Fitting an antibody to the charged helices of CutA

How does a binder grip a surface made mostly of charges? This site on CutA, a divalent-cation tolerance protein from Planctomycetia, mixes glutamates with lysines and arginines and offers little hydrophobic surface. Water already suits those charges, so a binder must replace whatever solvation it takes away. All structures and binding outcomes here are computed, and none is measured.

The target sequence: MKISRITFTIDNLEKGEKIASELLERRWIACVQVCAPIQSVYRWKGKMEHSKEWKFDLKTTLEGTPSVVQFIRENHSYEVPEILTEETISANPEFSQWILEECSGL

The starting antibody Fv: VH: QVHLQQSGAELLRPGTSVKMSCKASGYISKRDRIGWTKQRPGHGLEWIGDINLSSGITNYNEKFKGKATLTADKSSSTAYMQFSSLTSEDSAIYYCARTDYDIVDDTLDYYWGQGTSVTVSS VL: DIILTQDELSNPVTSGESVSISCRSSKSLKSLWLKERLNWFLQRPGQSPQLLIYLVSNRASGVSDRFSGSGSGTDFTLEISRVKAEDVGVYYCQQYRGMKATFGGGTKLEIK

Structure prediction before any mutation:
Amino acid sequence: MKISRITFTIDNLEKGEKIASELLERRWIACVQVCAPIQSVYRWKGKMEHSKEWKFDLKTTLEGTPSVVQFIRENHSYEVPEILTEETISANPEFSQWILEECSGL
Amino acid sequence: QVHLQQSGAELLRPGTSVKMSCKASGYISKRDRIGWTKQRPGHGLEWIGDINLSSGITNYNEKFKGKATLTADKSSSTAYMQFSSLTSEDSAIYYCARTDYDIVDDTLDYYWGQGTSVTVSS
Amino acid sequence: DIILTQDELSNPVTSGESVSISCRSSKSLKSLWLKERLNWFLQRPGQSPQLLIYLVSNRASGVSDRFSGSGSGTDFTLEISRVKAEDVGVYYCQQYRGMKATFGGGTKLEIK
Repeated sequence: MKISRITFTIDNLEKGEKIASELLERRWIACVQVCAPIQSVYRWKGKMEHSKEWKFDLKTTLEGTPSVVQFIRENHSYEVPEILTEETISANPEFSQWILEECSGL
Repeated sequence: QVHLQQSGAELLRPGTSVKMSCKASGYISKRDRIGWTKQRPGHGLEWIGDINLSSGITNYNEKFKGKATLTADKSSSTAYMQFSSLTSEDSAIYYCARTDYDIVDDTLDYYWGQGTSVTVSS
Repeated sequence: DIILTQDELSNPVTSGESVSISCRSSKSLKSLWLKERLNWFLQRPGQSPQLLIYLVSNRASGVSDRFSGSGSGTDFTLEISRVKAEDVGVYYCQQYRGMKATFGGGTKLEIK
């Protein structure tokens, strides 16, 4: 059974934690890794921008991915948030099975 | 200003089904959910489930899975609940309620409809 | 499943007095990063329920400051000061952890 990895970035740790915690409470994701603060660098409206962000790394099912992405969009503070999804090619079978079992809210 | 209008009273026979409606007026956010709650005469409130009006994603009380079916029509801002295989135990007032819970800002708007009376008699 | 238990009030309340209504949860409502999701509703005779308090202690818009909520974990309280005739009805606590709600059994408030 294939699993999905979803990442998003946000400039407020508390807001990202609330988003991840709700997804956990609903059992829409199995786990989250909250990465140490990162420096984001990007071009926006012709200017080079710098910001401090946190990267959130979520694990869920392929079937649950659209709902998780929608929830992040609905609750994100950015108008155009960075949200990326990746389907795993392979994983530790016991870990993949655990993710499937924990994602019972969908 | 938020207003919920529920469909009218129903008198039904056992073994049939019923479909109730709950129409929301005003602005509908992507967070808005319509929840359904059962109240039998002389009893408390029992949550059945809810549905997000924008996404159609449902969430059920396990007790009502298979008994209740929640749907939504986004274009008309209307939620529906269908109850199947009716018995006298299904005689109750059924409330819909609209919630808008912003988990980030910790705000909640929670408004109830007027209720739909369902009577199941042989 | 999370079960909410509400005690009955033993006697009707005298107008102008204060009353406390309890709600006990079978499981802690504490979360790592989320506020505790406990609401209080009033259902007046013949009416739909009305939200009074959300997230344990926040008054809903338009609700009198005579209503206050408190508590944490498994024990929660609704306080009603200077009880009035309009406060008559049934008070329900509700939890909605993981967006799956349950209600307490209700506490009837009567005035003498």

Numbering is sequential along each chain. Binder residues are marked heavy or light, and the others belong to CutA. Each step edits the incumbent, the best design so far, and is compared with it.

Does light Ser31Gly + Leu34Phe + Met99Leu help or harm predicted binding? It harms it badly. In the incumbent, light Ser31 hydrogen-bonds to Glu25, light Leu34 rests against Lys18, Ser21 and Glu22, and light Met99 meets Arg26. The variant has no reliable placement on CutA, so its contacts cannot explain the loss.

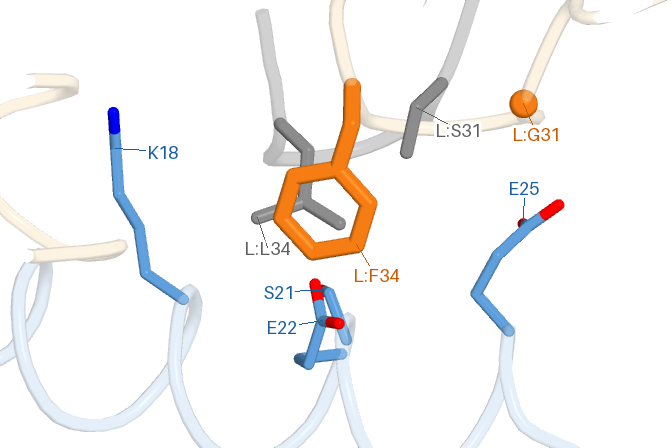
Light Leu34Phe and Ser31Gly near Lys18, Ser21, Glu22 and Glu25, with old side chains gray, new ones orange and target residues blue. Only one of the repeated predictions is pictured each time, with dashes for its possible hydrogen bonds; the text goes by what most predictions agree on, which may be fewer bonds.

What is the net effect of heavy Asp106Gly + light Ser31Val + light Met99Phe? A large predicted loss. The edits remove the groups that form a salt bridge with Lys18 and a hydrogen bond with Glu25, and put a ring where methionine met Arg26. That may cost polar anchoring, but the binding geometry is again uncertain.

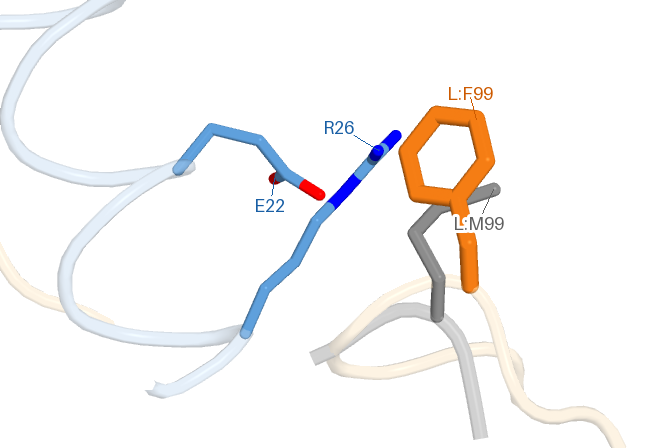
Light Met99Phe near Glu22 and Arg26.

Would heavy Ile103Leu + light Trp33Phe + light Met99Gly be a gain or a loss? A predicted gain, and this becomes the incumbent. Heavy Leu103, in CDR-H3, keeps isoleucine's contacts with Glu22 and Phe71 and adds Lys18 and Asn75. Light Phe33 still covers Glu17 and Ser21, while light Gly99 largely withdraws from Arg26. Heavy Asn52 gains a hydrogen bond to Glu74. The binder may sit better overall, though no single edit can take the credit.

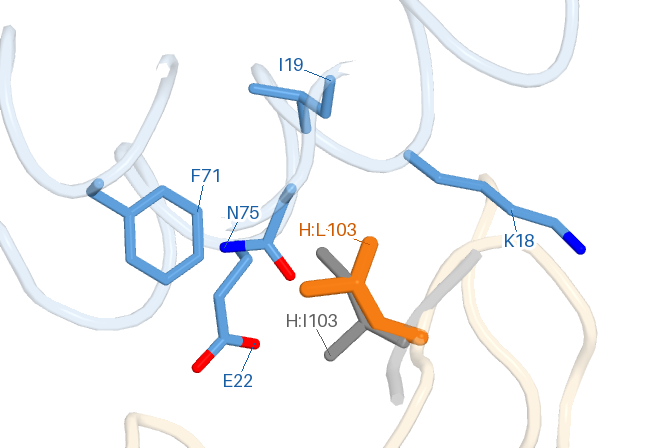
Heavy Ile103Leu among Lys18, Ile19, Glu22, Phe71 and Asn75.

What consequence does heavy Ile57Gly + light Gly99Arg have? Predicted binding weakens. Heavy 57, in CDR-H2, loses its contact with Gln70. Light Arg99 reaches Trp28 and Arg26, but brings positive charge up against positive charge. Lost packing and repulsion are both plausible costs.

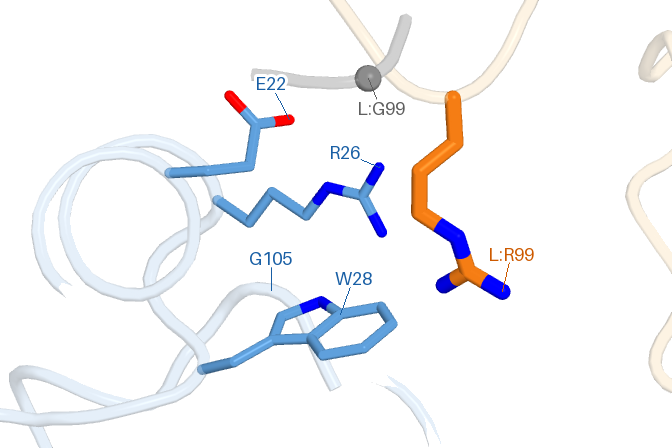
Light Gly99Arg near Glu22, Arg26 and Trp28.

Does heavy Leu103Asn + light Leu34Ile help or harm? It is predicted to harm. Heavy Asn103 hydrogen-bonds to Asn75 but gives up leucine's contacts with Lys18, Glu22 and Phe71, and light Ile34 no longer reaches Lys18. A hydrogen bond may be poor payment for that packing.

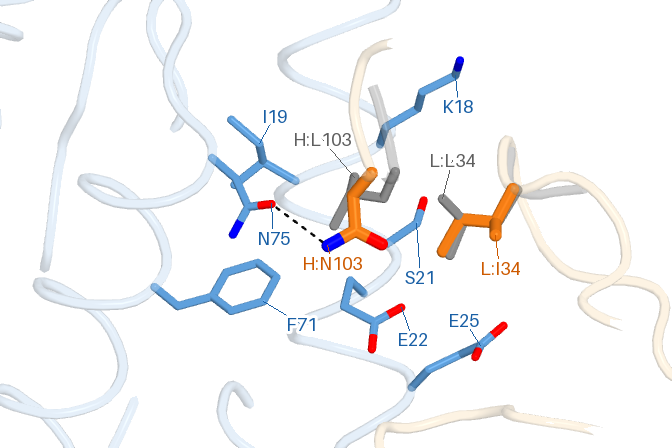
Heavy Leu103Asn and light Leu34Ile near Lys18, Ser21, Glu22, Phe71 and Asn75.

What is the net effect of heavy Lys30Arg + Val104Ile? Essentially none is predicted, so the incumbent stays. Heavy Arg30, in CDR-H1, keeps lysine's hydrogen bonds to the backbone of Arg73 and His76 and adds one to that of Tyr78. Heavy Ile104 adds packing against Lys18 to valine's contact with Lys15. The extra contacts bring no evident benefit.

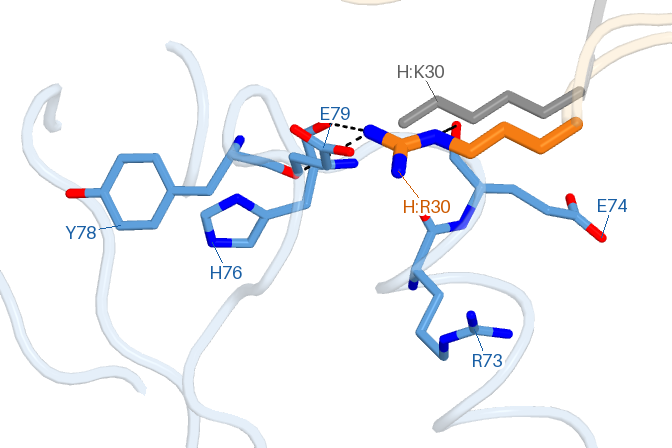
Heavy Lys30Arg near Arg73, Glu74, His76 and Tyr78.

Would heavy Asp106Val + light Ser31Thr be a gain or a loss? A predicted loss. Light Thr31 leans on Glu25, which serine only grazes in this incumbent, but heavy Val106 cannot keep aspartate's salt bridge with Lys18. Leaving that lysine without its partner is a likely cost.

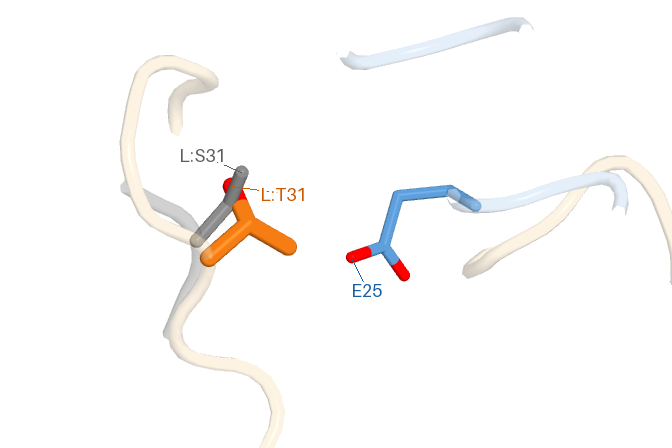
Light Ser31Thr beside Glu25.

What consequence does heavy Val104Leu have? Predicted binding strengthens, making this the incumbent. Leucine keeps the Lys15 contact and the backbone hydrogen bond to Lys18, and extends to Ile19 and Ser77. Neighboring heavy Leu103 also gains Ile19, while losing Glu22. This edit stands alone, so the credit is its own: branching farther from the backbone probably lets leucine reach hydrophobic surface that valine and isoleucine miss.

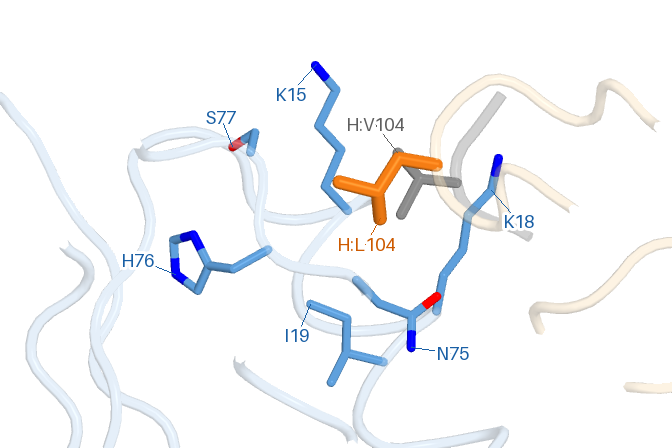
Heavy Val104Leu among Lys15, Lys18, Ile19 and Ser77.

Does heavy Lys30Glu + light Tyr96Asp help or harm? Neither, really, in the prediction, and the incumbent stays. Heavy Glu30 trades lysine's hold on the Arg73 backbone and Glu74 for a salt bridge with Arg73. Light 96 has no lasting target contact before or after. Heavy 30 seems to find a partner with either charge.

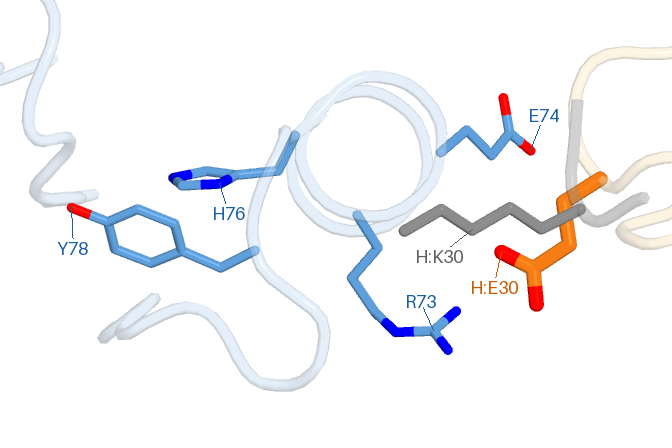
Heavy Lys30Glu near Arg73 and Glu74.

What is the net effect of heavy Leu104Ala + light Arg97Leu + light Gly99Leu? A large predicted loss. Heavy Ala104 lets go of Lys15, Ile19 and Ser77 and only brushes Lys18. Light Leu97, in CDR-L3, still touches Glu25 but cannot form arginine's salt bridge. Light Leu99 adds contacts with Arg26, Trp28 and Gly105, which apparently fail to compensate.

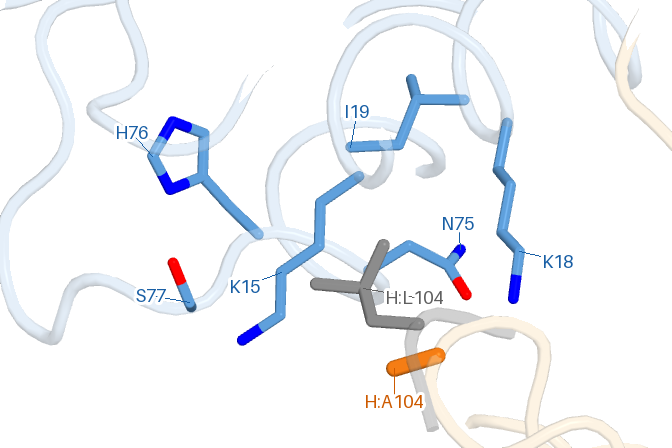
Heavy Leu104Ala near Lys15, Lys18, Ile19 and Ser77.

Would heavy Leu104Phe + light Phe33Arg be a gain or a loss? Neither is predicted, so the incumbent stays. Heavy Phe104 keeps Lys15 and Ile19 and picks up Asn75, but loses Ser77 and the backbone bond to Lys18, while heavy Leu103 slips off Phe71. Light Arg33, in CDR-L1, gives up Ser21 and forms a salt bridge with Glu17. Gains and losses may be cancelling.

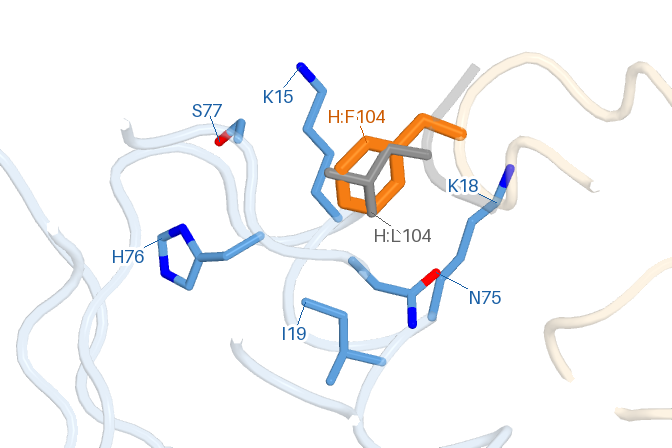
Heavy Leu104Phe among Lys15, Lys18, Ile19, Asn75 and Ser77.

What consequence does heavy Leu104Val + light Phe33Tyr have? Predicted binding weakens. Light Tyr33 covers Glu17 and Ser21 just as phenylalanine does, whereas heavy Val104 retreats from Ile19 and Ser77. This reverses the earlier leucine gain, making valine the likelier cause.

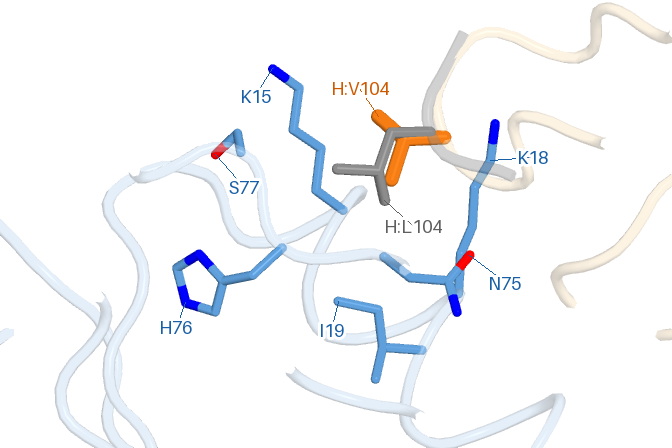
Heavy Leu104Val near Lys15, Lys18, Ile19 and Ser77.

Does light Arg37Lys + Gly98Ala help or harm? It is predicted to help, and becomes the incumbent. Light Lys37 preserves the salt bridge with Glu22. Light Ala98 settles against Arg26, which glycine only skims. Its methyl group may fill a small gap or steady the loop, though the effects of the two edits cannot be separated.

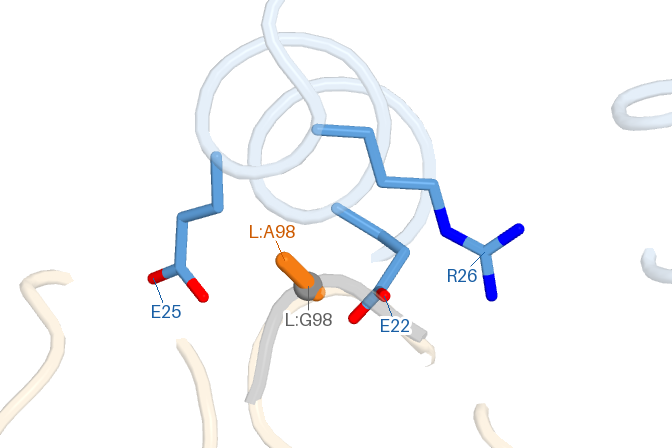
Light Gly98Ala near Glu22, Glu25 and Arg26.

What is the net effect of heavy Asn59Tyr + light Phe33Glu + light Leu34Tyr? A large predicted loss. Heavy Tyr59 makes a new contact with Trp28, and light Tyr34 hydrogen-bonds to Glu22 but leaves Lys18. Light Glu33 puts negative charge beside Glu17, and heavy Leu103 loses Ile19 and Phe71. Repulsion and disturbed hydrophobic packing probably outweigh the additions.

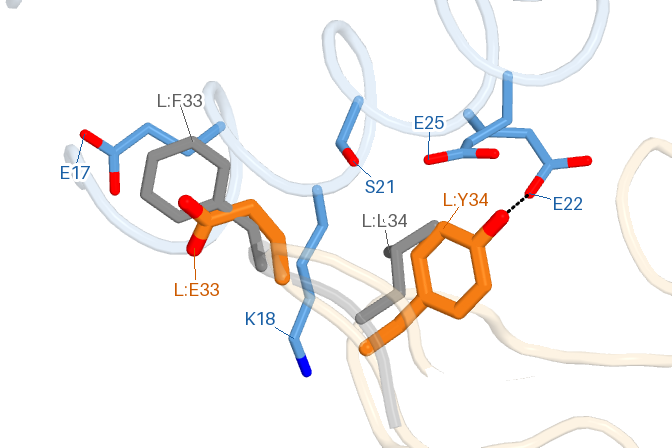
Light Leu34Tyr and Phe33Glu near Glu17, Lys18, Ser21, Glu22 and Glu25.

Would heavy Leu103Val + heavy Leu104Phe + light Leu34Ile be a gain or a loss? A large predicted loss. The replaced leucines together cover Lys15, Lys18, Ile19, Phe71 and their neighbors. Reshaping them all may spoil the fit, but the variant's placement is too uncertain to show how.

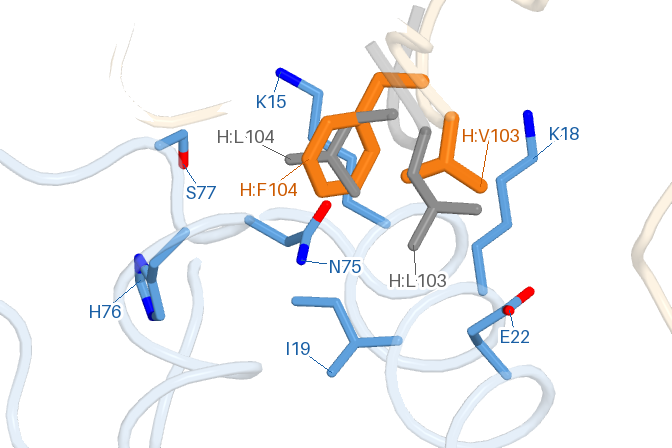
Heavy Leu104Phe and Leu103Val near Lys15, Lys18, Ile19 and Asn75.

The best design overall carries heavy Ile103Leu + Val104Leu and light Trp33Phe + Arg37Lys + Gly98Ala + Met99Gly. It is predicted to bind far better than the start, with moderate confidence in the modelled interface.

Its sequence: VH: QVHLQQSGAELLRPGTSVKMSCKASGYISKRDRIGWTKQRPGHGLEWIGDINLSSGITNYNEKFKGKATLTADKSSSTAYMQFSSLTSEDSAIYYCARTDYDLLDDTLDYYWGQGTSVTVSS VL: DIILTQDELSNPVTSGESVSISCRSSKSLKSLFLKEKLNWFLQRPGQSPQLLIYLVSNRASGVSDRFSGSGSGTDFTLEISRVKAEDVGVYYCQQYRAGKATFGGGTKLEIK

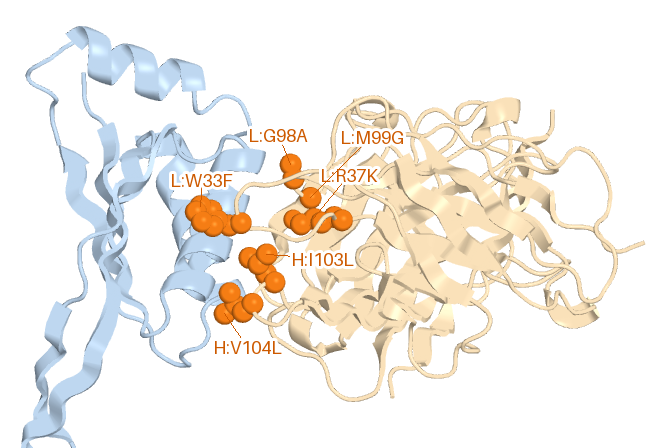
The final complex, with CutA pale blue, the binder pale orange and side chains that differ from the start as orange spheres.

The predictions favor hydrophobic contacts bordered by matched charges. Leucines at heavy 103 and 104 cover Ile19, Phe71 and the nearby lysines, and light Leu34 lies along the same helix as Ile19. Heavy 104 has the clearest evidence, since most other edits come in groups. Around these, the favored design pairs an acid at heavy 106 with Lys18, a base at light 37 with Glu22, and arginine at light 97 with Glu25. Small polar side chains at light 31 and heavy 52 and 55 hydrogen-bond to Glu25 and Glu74.

Near Arg26, the predictions favor small residues, alanine at light 98 and glycine at light 99. Heavy 30 appears to tolerate either charge, and light 33 a ring or arginine. They argue against shortening the CDR-H3 leucines, removing salt bridges, and placing an acid beside Glu17 or a base beside Arg26.